# Shaping a minibinder against a peptidase C39-like protein

The target was a peptidase C39-like domain-containing protein from the Terrabacteria group, possibly a single domain of it: MQPTQLAVNLIKQMPELPTGCEITAVTMMLQYAGQPVDKVTLAHEMPYDDSDWNKGFVGDPFTENGDSIYPPALVGLVTKYAGHAVDLSGKSITQLKQFLAEKQHPIVVWVGQFDGFATHALVMTGFDDQQIYYNDCWTGERTFMSTEGFEQIRLKKMKLAISY

The starting design was a helical minibinder of 75 residues: MSPPVQKELAQAKQFIKNIFEKEGKKPKDSPKMKKKQKKNFMTIMPDAAKIHGANFEELLPELEKEWEKLVEELN

Structure prediction before any mutation:
Amino acid sequence: MQPTQLAVNLIKQMPELPTGCEITAVTMMLQYAGQPVDKVTLAHEMPYDDSDWNKGFVGDPFTENGDSIYPPALVGLVTKYAGHAVDLSGKSITQLKQFLAEKQHPIVVWVGQFDGFATHALVMTGFDDQQIYYNDCWTGERTFMSTEGFEQIRLKKMKLAISY
Amino acid sequence: MSPPVQKELAQAKQFIKNIFEKEGKKPKDSPKMKKKQKKNFMTIMPDAAKIHGANFEELLPELEKEWEKLVEELN
Repeated sequence: MQPTQLAVNLIKQMPELPTGCEITAVTMMLQYAGQPVDKVTLAHEMPYDDSDWNKGFVGDPFTENGDSIYPPALVGLVTKYAGHAVDLSGKSITQLKQFLAEKQHPIVVWVGQFDGFATHALVMTGFDDQQIYYNDCWTGERTFMSTEGFEQIRLKKMKLAISY
Repeated sequence: MSPPVQKELAQAKQFIKNIFEKEGKKPKDSPKMKKKQKKNFMTIMPDAAKIHGANFEELLPELEKEWEKLVEELN
């Protein structure tokens, strides 16, 4: 499988979205898809729900008291802007690498027990034989970790993932 | 609680211990941090139960006890 690295814009979630990692990651992905969107606009447009992450964002992403949103709730928003959404939840890391190489689309992934976060969202932007490359909207960095390490933190959040 | 869920519990406890250790704080002295880390614990463990086919609501009384044990250990 050929190494792949996509030029995805880097967007920090702070200061506006203390708990808006998922929608900031979606913003980076949609900008890569050619959409002139920003994280604040998308944070207002995404669905909200009182308790079900599969139906909408729970809480307020503009404060410290927001919770989370999962791929089923984001399918509509991604489809609106990218024309198509693909829920990649449960896919193996090999399948994600194949999708990224064949489609040339970044993937928003959920991770757990990572960098002090019970739940966080990253944008998978590339890979080589040993590493997964990703954007982290919390640290504001383009970086990488081992494929095994990335798989381990993904497993903590049920391998949740979405692309277009 | 099943062996896979027990392993997840141990990992969640270690994750939280590492956070308190990095900050150099104890739960008794940091009520906001204690509350935040209890929220993290109660986010992690439903996911762990789901991953391993366990019923979170049935585990909740035991998980509350395990949280209190962790707090006491860290204090």

The site consisted mostly of target loops, including E64 to D67, Q113 to A118, and K157 with M158, next to K156 on a helix. The binder faced it with helices 1 and 2. All structures and binding effects described here come from computation, not experiment.

Each trial mutated the working design, meaning the best binder so far, and was compared with it. Mutations came in pairs, so the role of either one remained an inference.

## The contacts around target K156 to M158

Trial 1 made N40→D + I51→M on helix 2, where N40 rested against target A118 and I51 against target K156 and M158. Predicted affinity decreased sharply, and no reliable complex emerged. Aspartate may have put a charge in a poorly hydrated spot, while flexible methionine may have fitted less snugly than branched isoleucine.

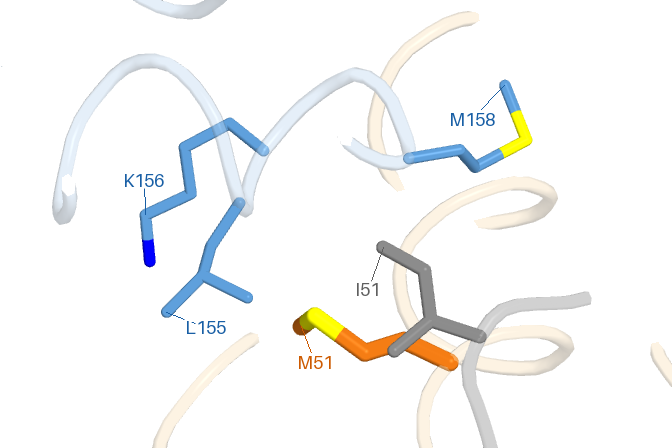
I51→M near target L155, K156 and M158, with the old side chain gray, the new one orange and target residues blue. Here and below, any dashes link polar atoms that lie close in one sampled model; the text counts only contacts that most of the models share.

Trial 2 tested E8→Q + Q11→N on helix 1. E8 had formed a salt bridge with target K156, and Q11 a hydrogen bond to the same lysine. Predicted binding was greatly reduced, leaving the binder's placement uncertain. Neutralizing one partner and shortening the other probably loosened the hold on K156.

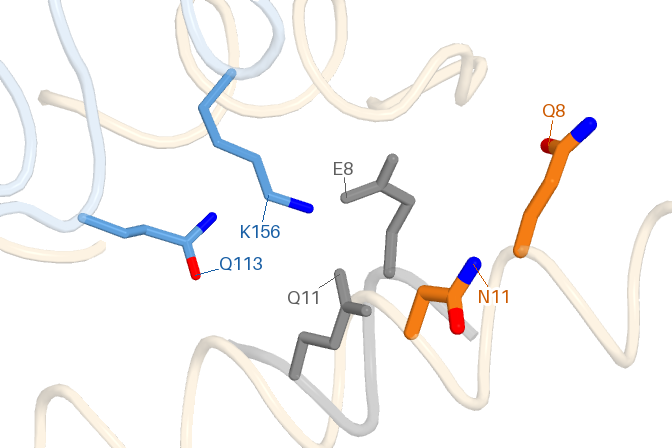
E8→Q + Q11→N laid onto the earlier design's pose, with target Q113 and K156.

In trial 3, K39→L + D47→Y altered helix 2. K39 only grazed target N65, G66 and D67, whereas D47 paired with target K157 and lay against M158. A large decrease in predicted affinity followed, with no dependable binding geometry. Both mutations removed a charge that faced an opposite one, which may explain the loss.

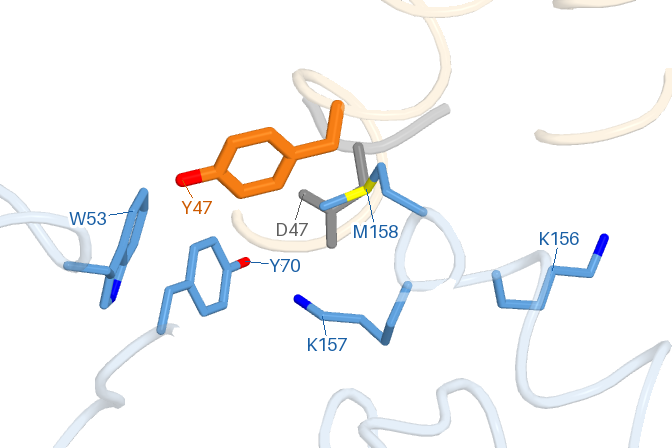
D47→Y laid onto the earlier design's pose, with target W53, Y70, K156, K157 and M158.

Trial 4 combined I44→N, at a helix 2 residue nestled against target Q113 and A118, with D47→E, at the partner of target K157. Predicted binding was much reduced, and the pose became uncertain. Asparagine gave up nonpolar surface, and glutamate, though still negative, may have reached too far.

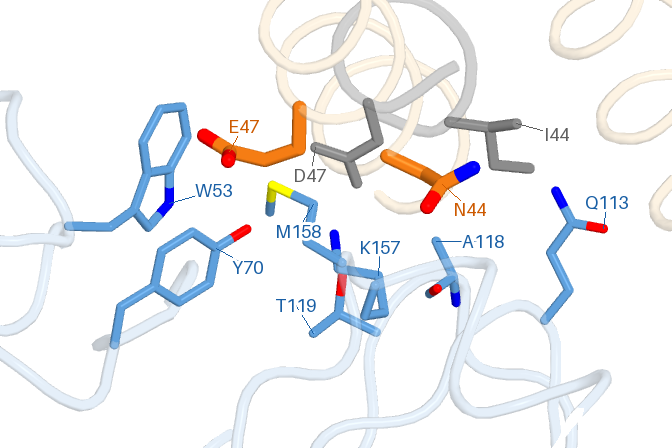
I44→N + D47→E with target W53, Y70, Q113, A118, T119, K157 and M158.

## The loops around target G66 and G116

Trial 5 introduced I19→Q + T43→H. On helix 1, I19 covered target G116; on helix 2, T43 brushed target A118, T119 and K157. Predicted affinity decreased steeply. H43 nevertheless packed against target W53 and T119 and hydrogen-bonded to D67 and K157. The binder also gained hydrogen bonds from K39 to the backbone of target N65 and G66, and from D47 to target Y70. However, Q19 scarcely reached G116, and I51 lost its contact with target K156. The new polar bonds, which must compete with water, perhaps could not repay the lost packing.

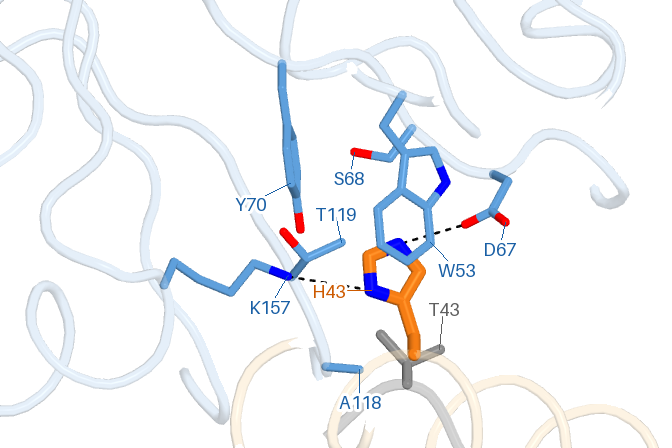
T43→H with target W53, D67, S68, Y70, A118, T119 and K157.

Trial 6 made I19→Y + K39→F, replacing the contact with target G116 and the lysine beside target N65 to D67. Predicted binding was heavily reduced, and the binder could not be placed reliably. Tyrosine may have been too large against the glycine, and phenylalanine offered little to a polar, acidic loop.

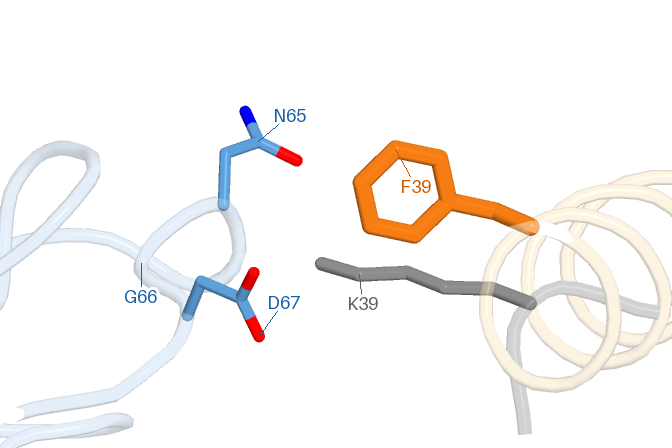
K39→F laid onto the earlier design's pose, with target N65, G66 and D67.

Trial 7 paired F15→Y with D47→E. F15, on helix 1, lay across target Q113, G116 and F117, while D47 held target K157. Again predicted affinity decreased greatly, with no trustworthy pose. A hydroxyl can be costly to bury without a partner, but D47→E also appeared in trial 4 and could have caused both losses.

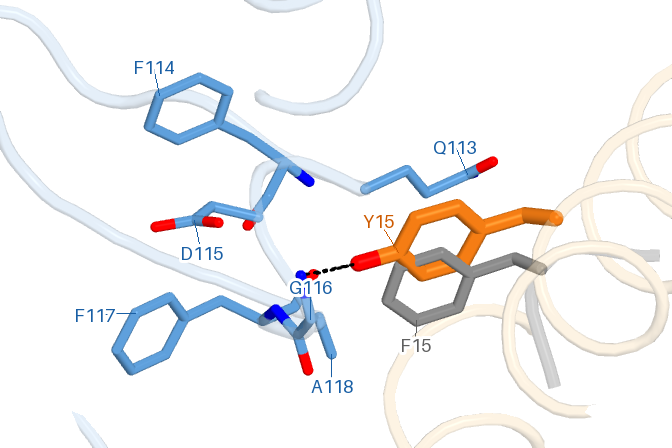
F15→Y with target residues Q113 to A118.

In trial 8, I44→Y + I51→P replaced the isoleucines touching target Q113 and A118, and target K156 and M158, respectively. Predicted binding was severely reduced, and no convincing complex formed. Proline lacks the backbone NH needed for helical hydrogen bonding and may have distorted helix 2, while tyrosine may have crowded its neighbours.

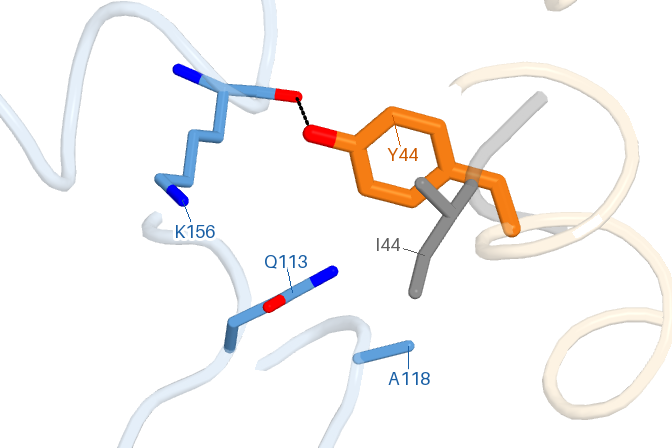
I44→Y with target Q113, A118 and K156.

Trial 9 tested P4→E + N40→Q. P4, early in helix 1, had no lasting target contact, and N40 rested on target A118. Predicted affinity increased, and this variant became the working design. Q40 hydrogen-bonded to the backbone of target G116 and A118 and packed against F117 and A118. Its extra methylene probably brought the amide within reach of the loop backbone. E4 stayed clear of the target, although an indirect contribution could not be excluded.

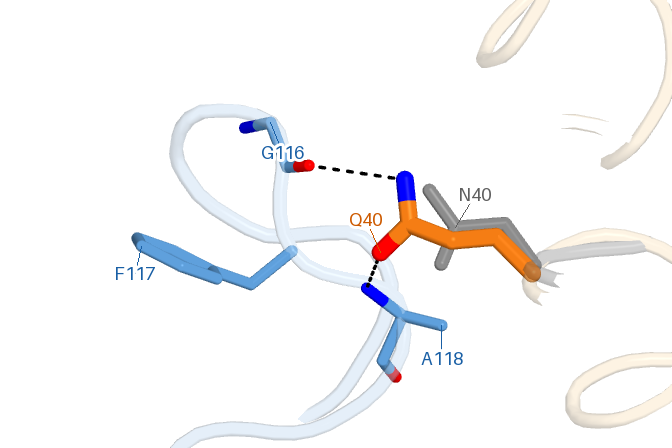
N40→Q with target G116, F117 and A118.

## The charged rim and the surface beyond it

Trial 10 made E8→H + K39→S. In the working design, E8 formed a salt bridge with target K156, and K39 now formed one with target D67. The decrease in predicted affinity was large, and the binding mode was unresolved. Mostly neutral histidine and short serine were unlikely to replace either charge pair.

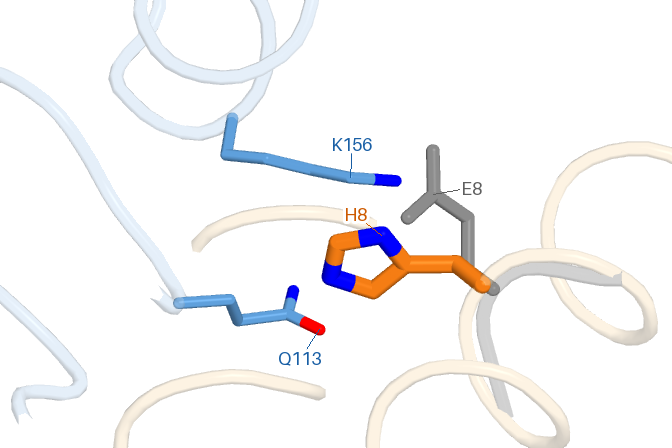
E8→H laid onto the earlier design's pose, with target Q113 and K156.

Trial 11 introduced K25→L + K36→L, in a binder loop and helix 2 respectively, where neither lysine consistently touched the target. Predicted binding was greatly reduced, with no credible pose. Direct contacts did not explain this; exposed leucines or the lost charge may have unsettled the binder itself.

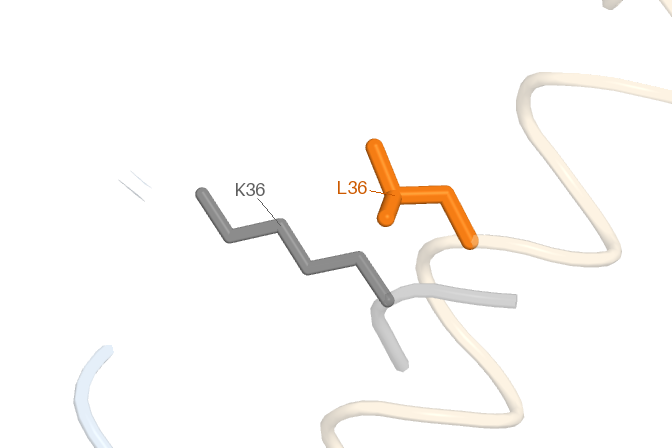
K36→L laid onto the earlier design's pose, with no target residue close enough to be drawn.

Trial 12 combined Q11→E, at the hydrogen bond to target K156, with P61→A, at a helix 3 position off the interface. Predicted binding was essentially unchanged, so the working design was kept. E11 formed a salt bridge with K156, and A61 made no steady contact. With binder E8 already engaging that lysine, another negative charge may have added little.

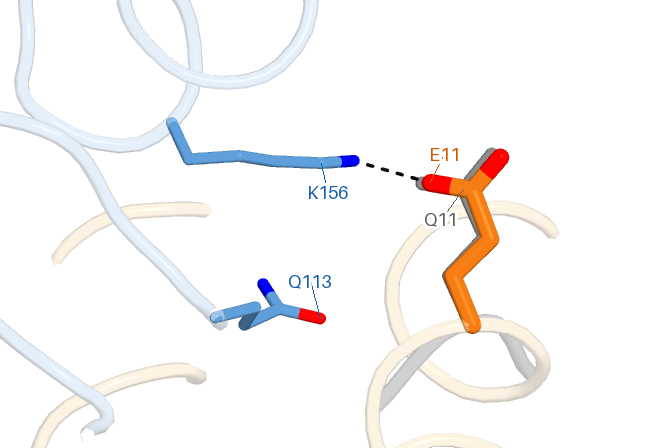
Q11→E from trial 12, with target Q113 and K156.

Trial 13 made Q11→E + K65→E, again changing the partner of target K156, alongside a helix 3 lysine with no regular target contact. Predicted affinity stayed about level, and neither mutation was carried forward. E11 again paired with K156, E65 stayed off the interface, and binder K39 lost its salt bridge to target D67. That bridge was perhaps dispensable, or its loss was offset.

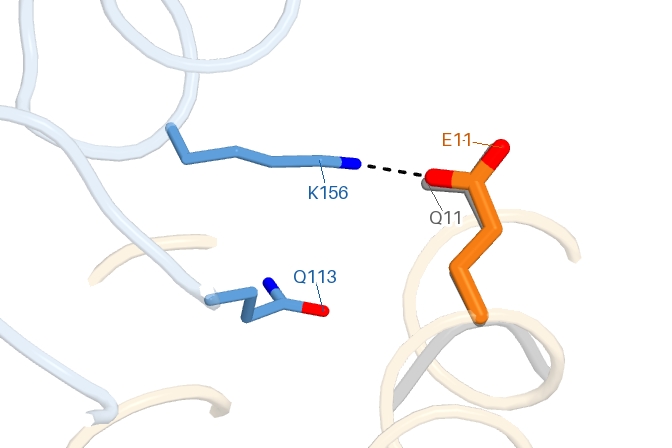
Q11→E from trial 13, with target Q113 and K156.

In trial 14, P46→K + L63→V changed positions on helices 2 and 3 that had no persistent target contact. Predicted binding was improved, and both mutations entered the working design. Neither new residue engaged the target, but binder D47 now packed against target K157 as well as pairing with its charge. Removing the neighbouring proline may have regularized helix 2 and seated D47 better, though V63 could also have contributed.

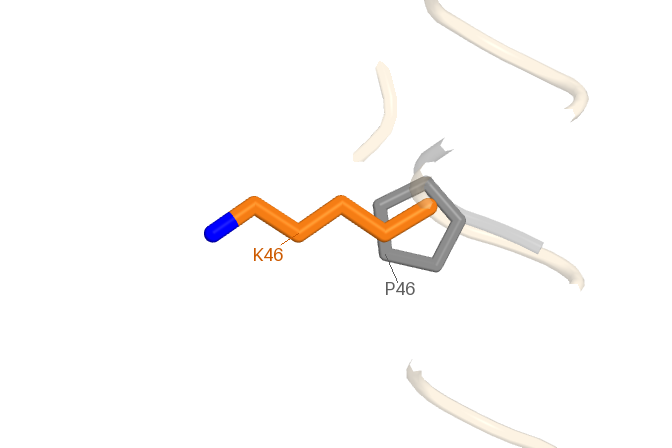
P46→K, with no target residue close enough to be drawn.

## The paired faces of helices 1 and 2

Trial 15 tested Q11→W + D47→Y, replacing the hydrogen bond to target K156 and the aspartate lying against target K157 and M158. Predicted affinity decreased sharply, and the pose was no longer reliable. Bulky rings seemed poor substitutes for polar partners of these lysines, consistent with trial 3.

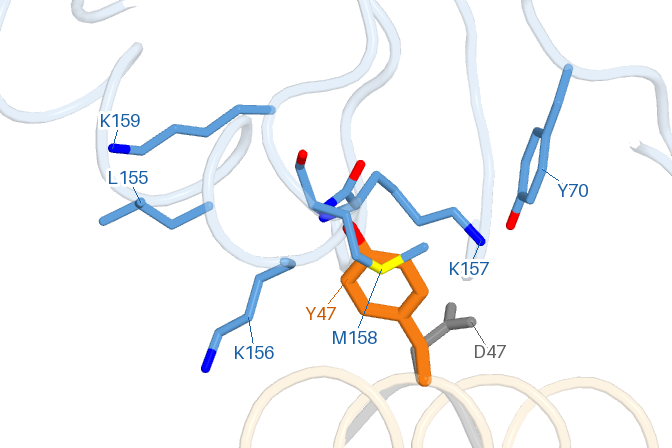
D47→Y laid onto the earlier design's pose, with target Y70 and L155 to K159.

Trial 16 made F15→V + I44→G. F15 covered target Q113, G116 and F117, and I44 adjoined target Q113 and A118. Predicted binding was much reduced, with no well-defined complex. Shrinking both side chains probably hollowed out the packing, and glycine may also have weakened helix 2.

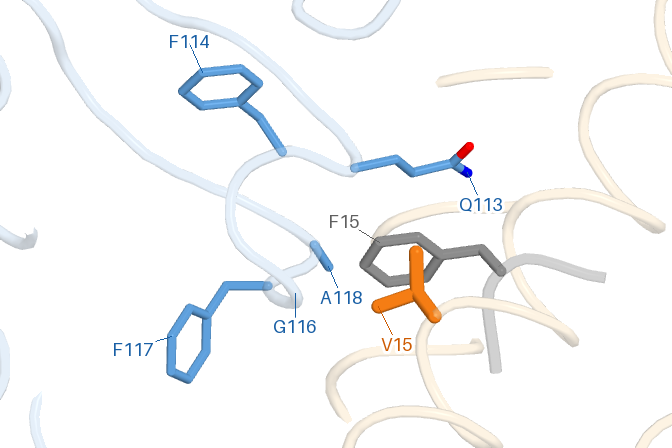
F15→V with target Q113, F114, G116, F117 and A118.

## The interface as a whole

The best design came from trial 14 and carried P4→E + N40→Q + P46→K + L63→V: MSPEVQKELAQAKQFIKNIFEKEGKKPKDSPKMKKKQKKQFMTIMKDAAKIHGANFEELLPEVEKEWEKLVEELN

Its predicted binding was greatly improved over the start, and its interface was modelled with confidence. Besides the main contacts, binder K32 paired with target E64, and binder T43 packed against target A118.

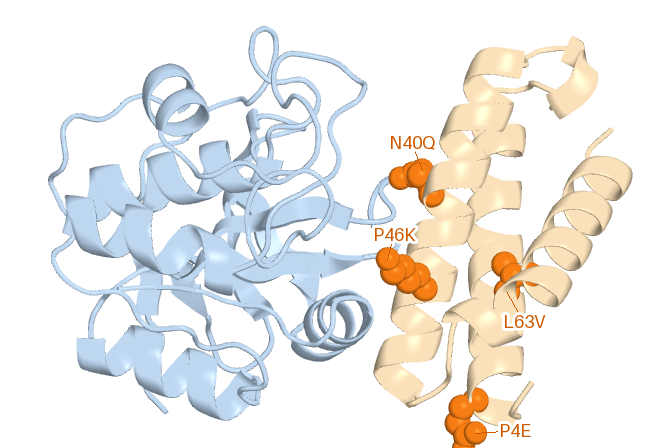
The final complex, with the target pale blue, the binder pale orange and side chains that differ from the start as orange spheres.

Against this target, the predictions favored well-fitted nonpolar side chains: binder F15, I19 and I44 over the target's Q113 to A118 loop, and I51 against target K156 and M158. Glutamine at binder position 40 suited the loop's backbone. Target K156 was best served by binder E8 with glutamine or glutamate at position 11, and target K157 by the short, acidic D47, with no proline just before it. Binder K32 and K39 complemented the acidic target loop, though the K39 bridge did not appear essential.

With the caveat that every mutation was tested in a pair, the predictions argued against resizing the nonpolar contacts or making them polar, neutralizing E8, and lengthening or replacing D47. They also disfavored histidine at 43, proline within helix 2, and hydrophobic substitutes for the binder's surface lysines.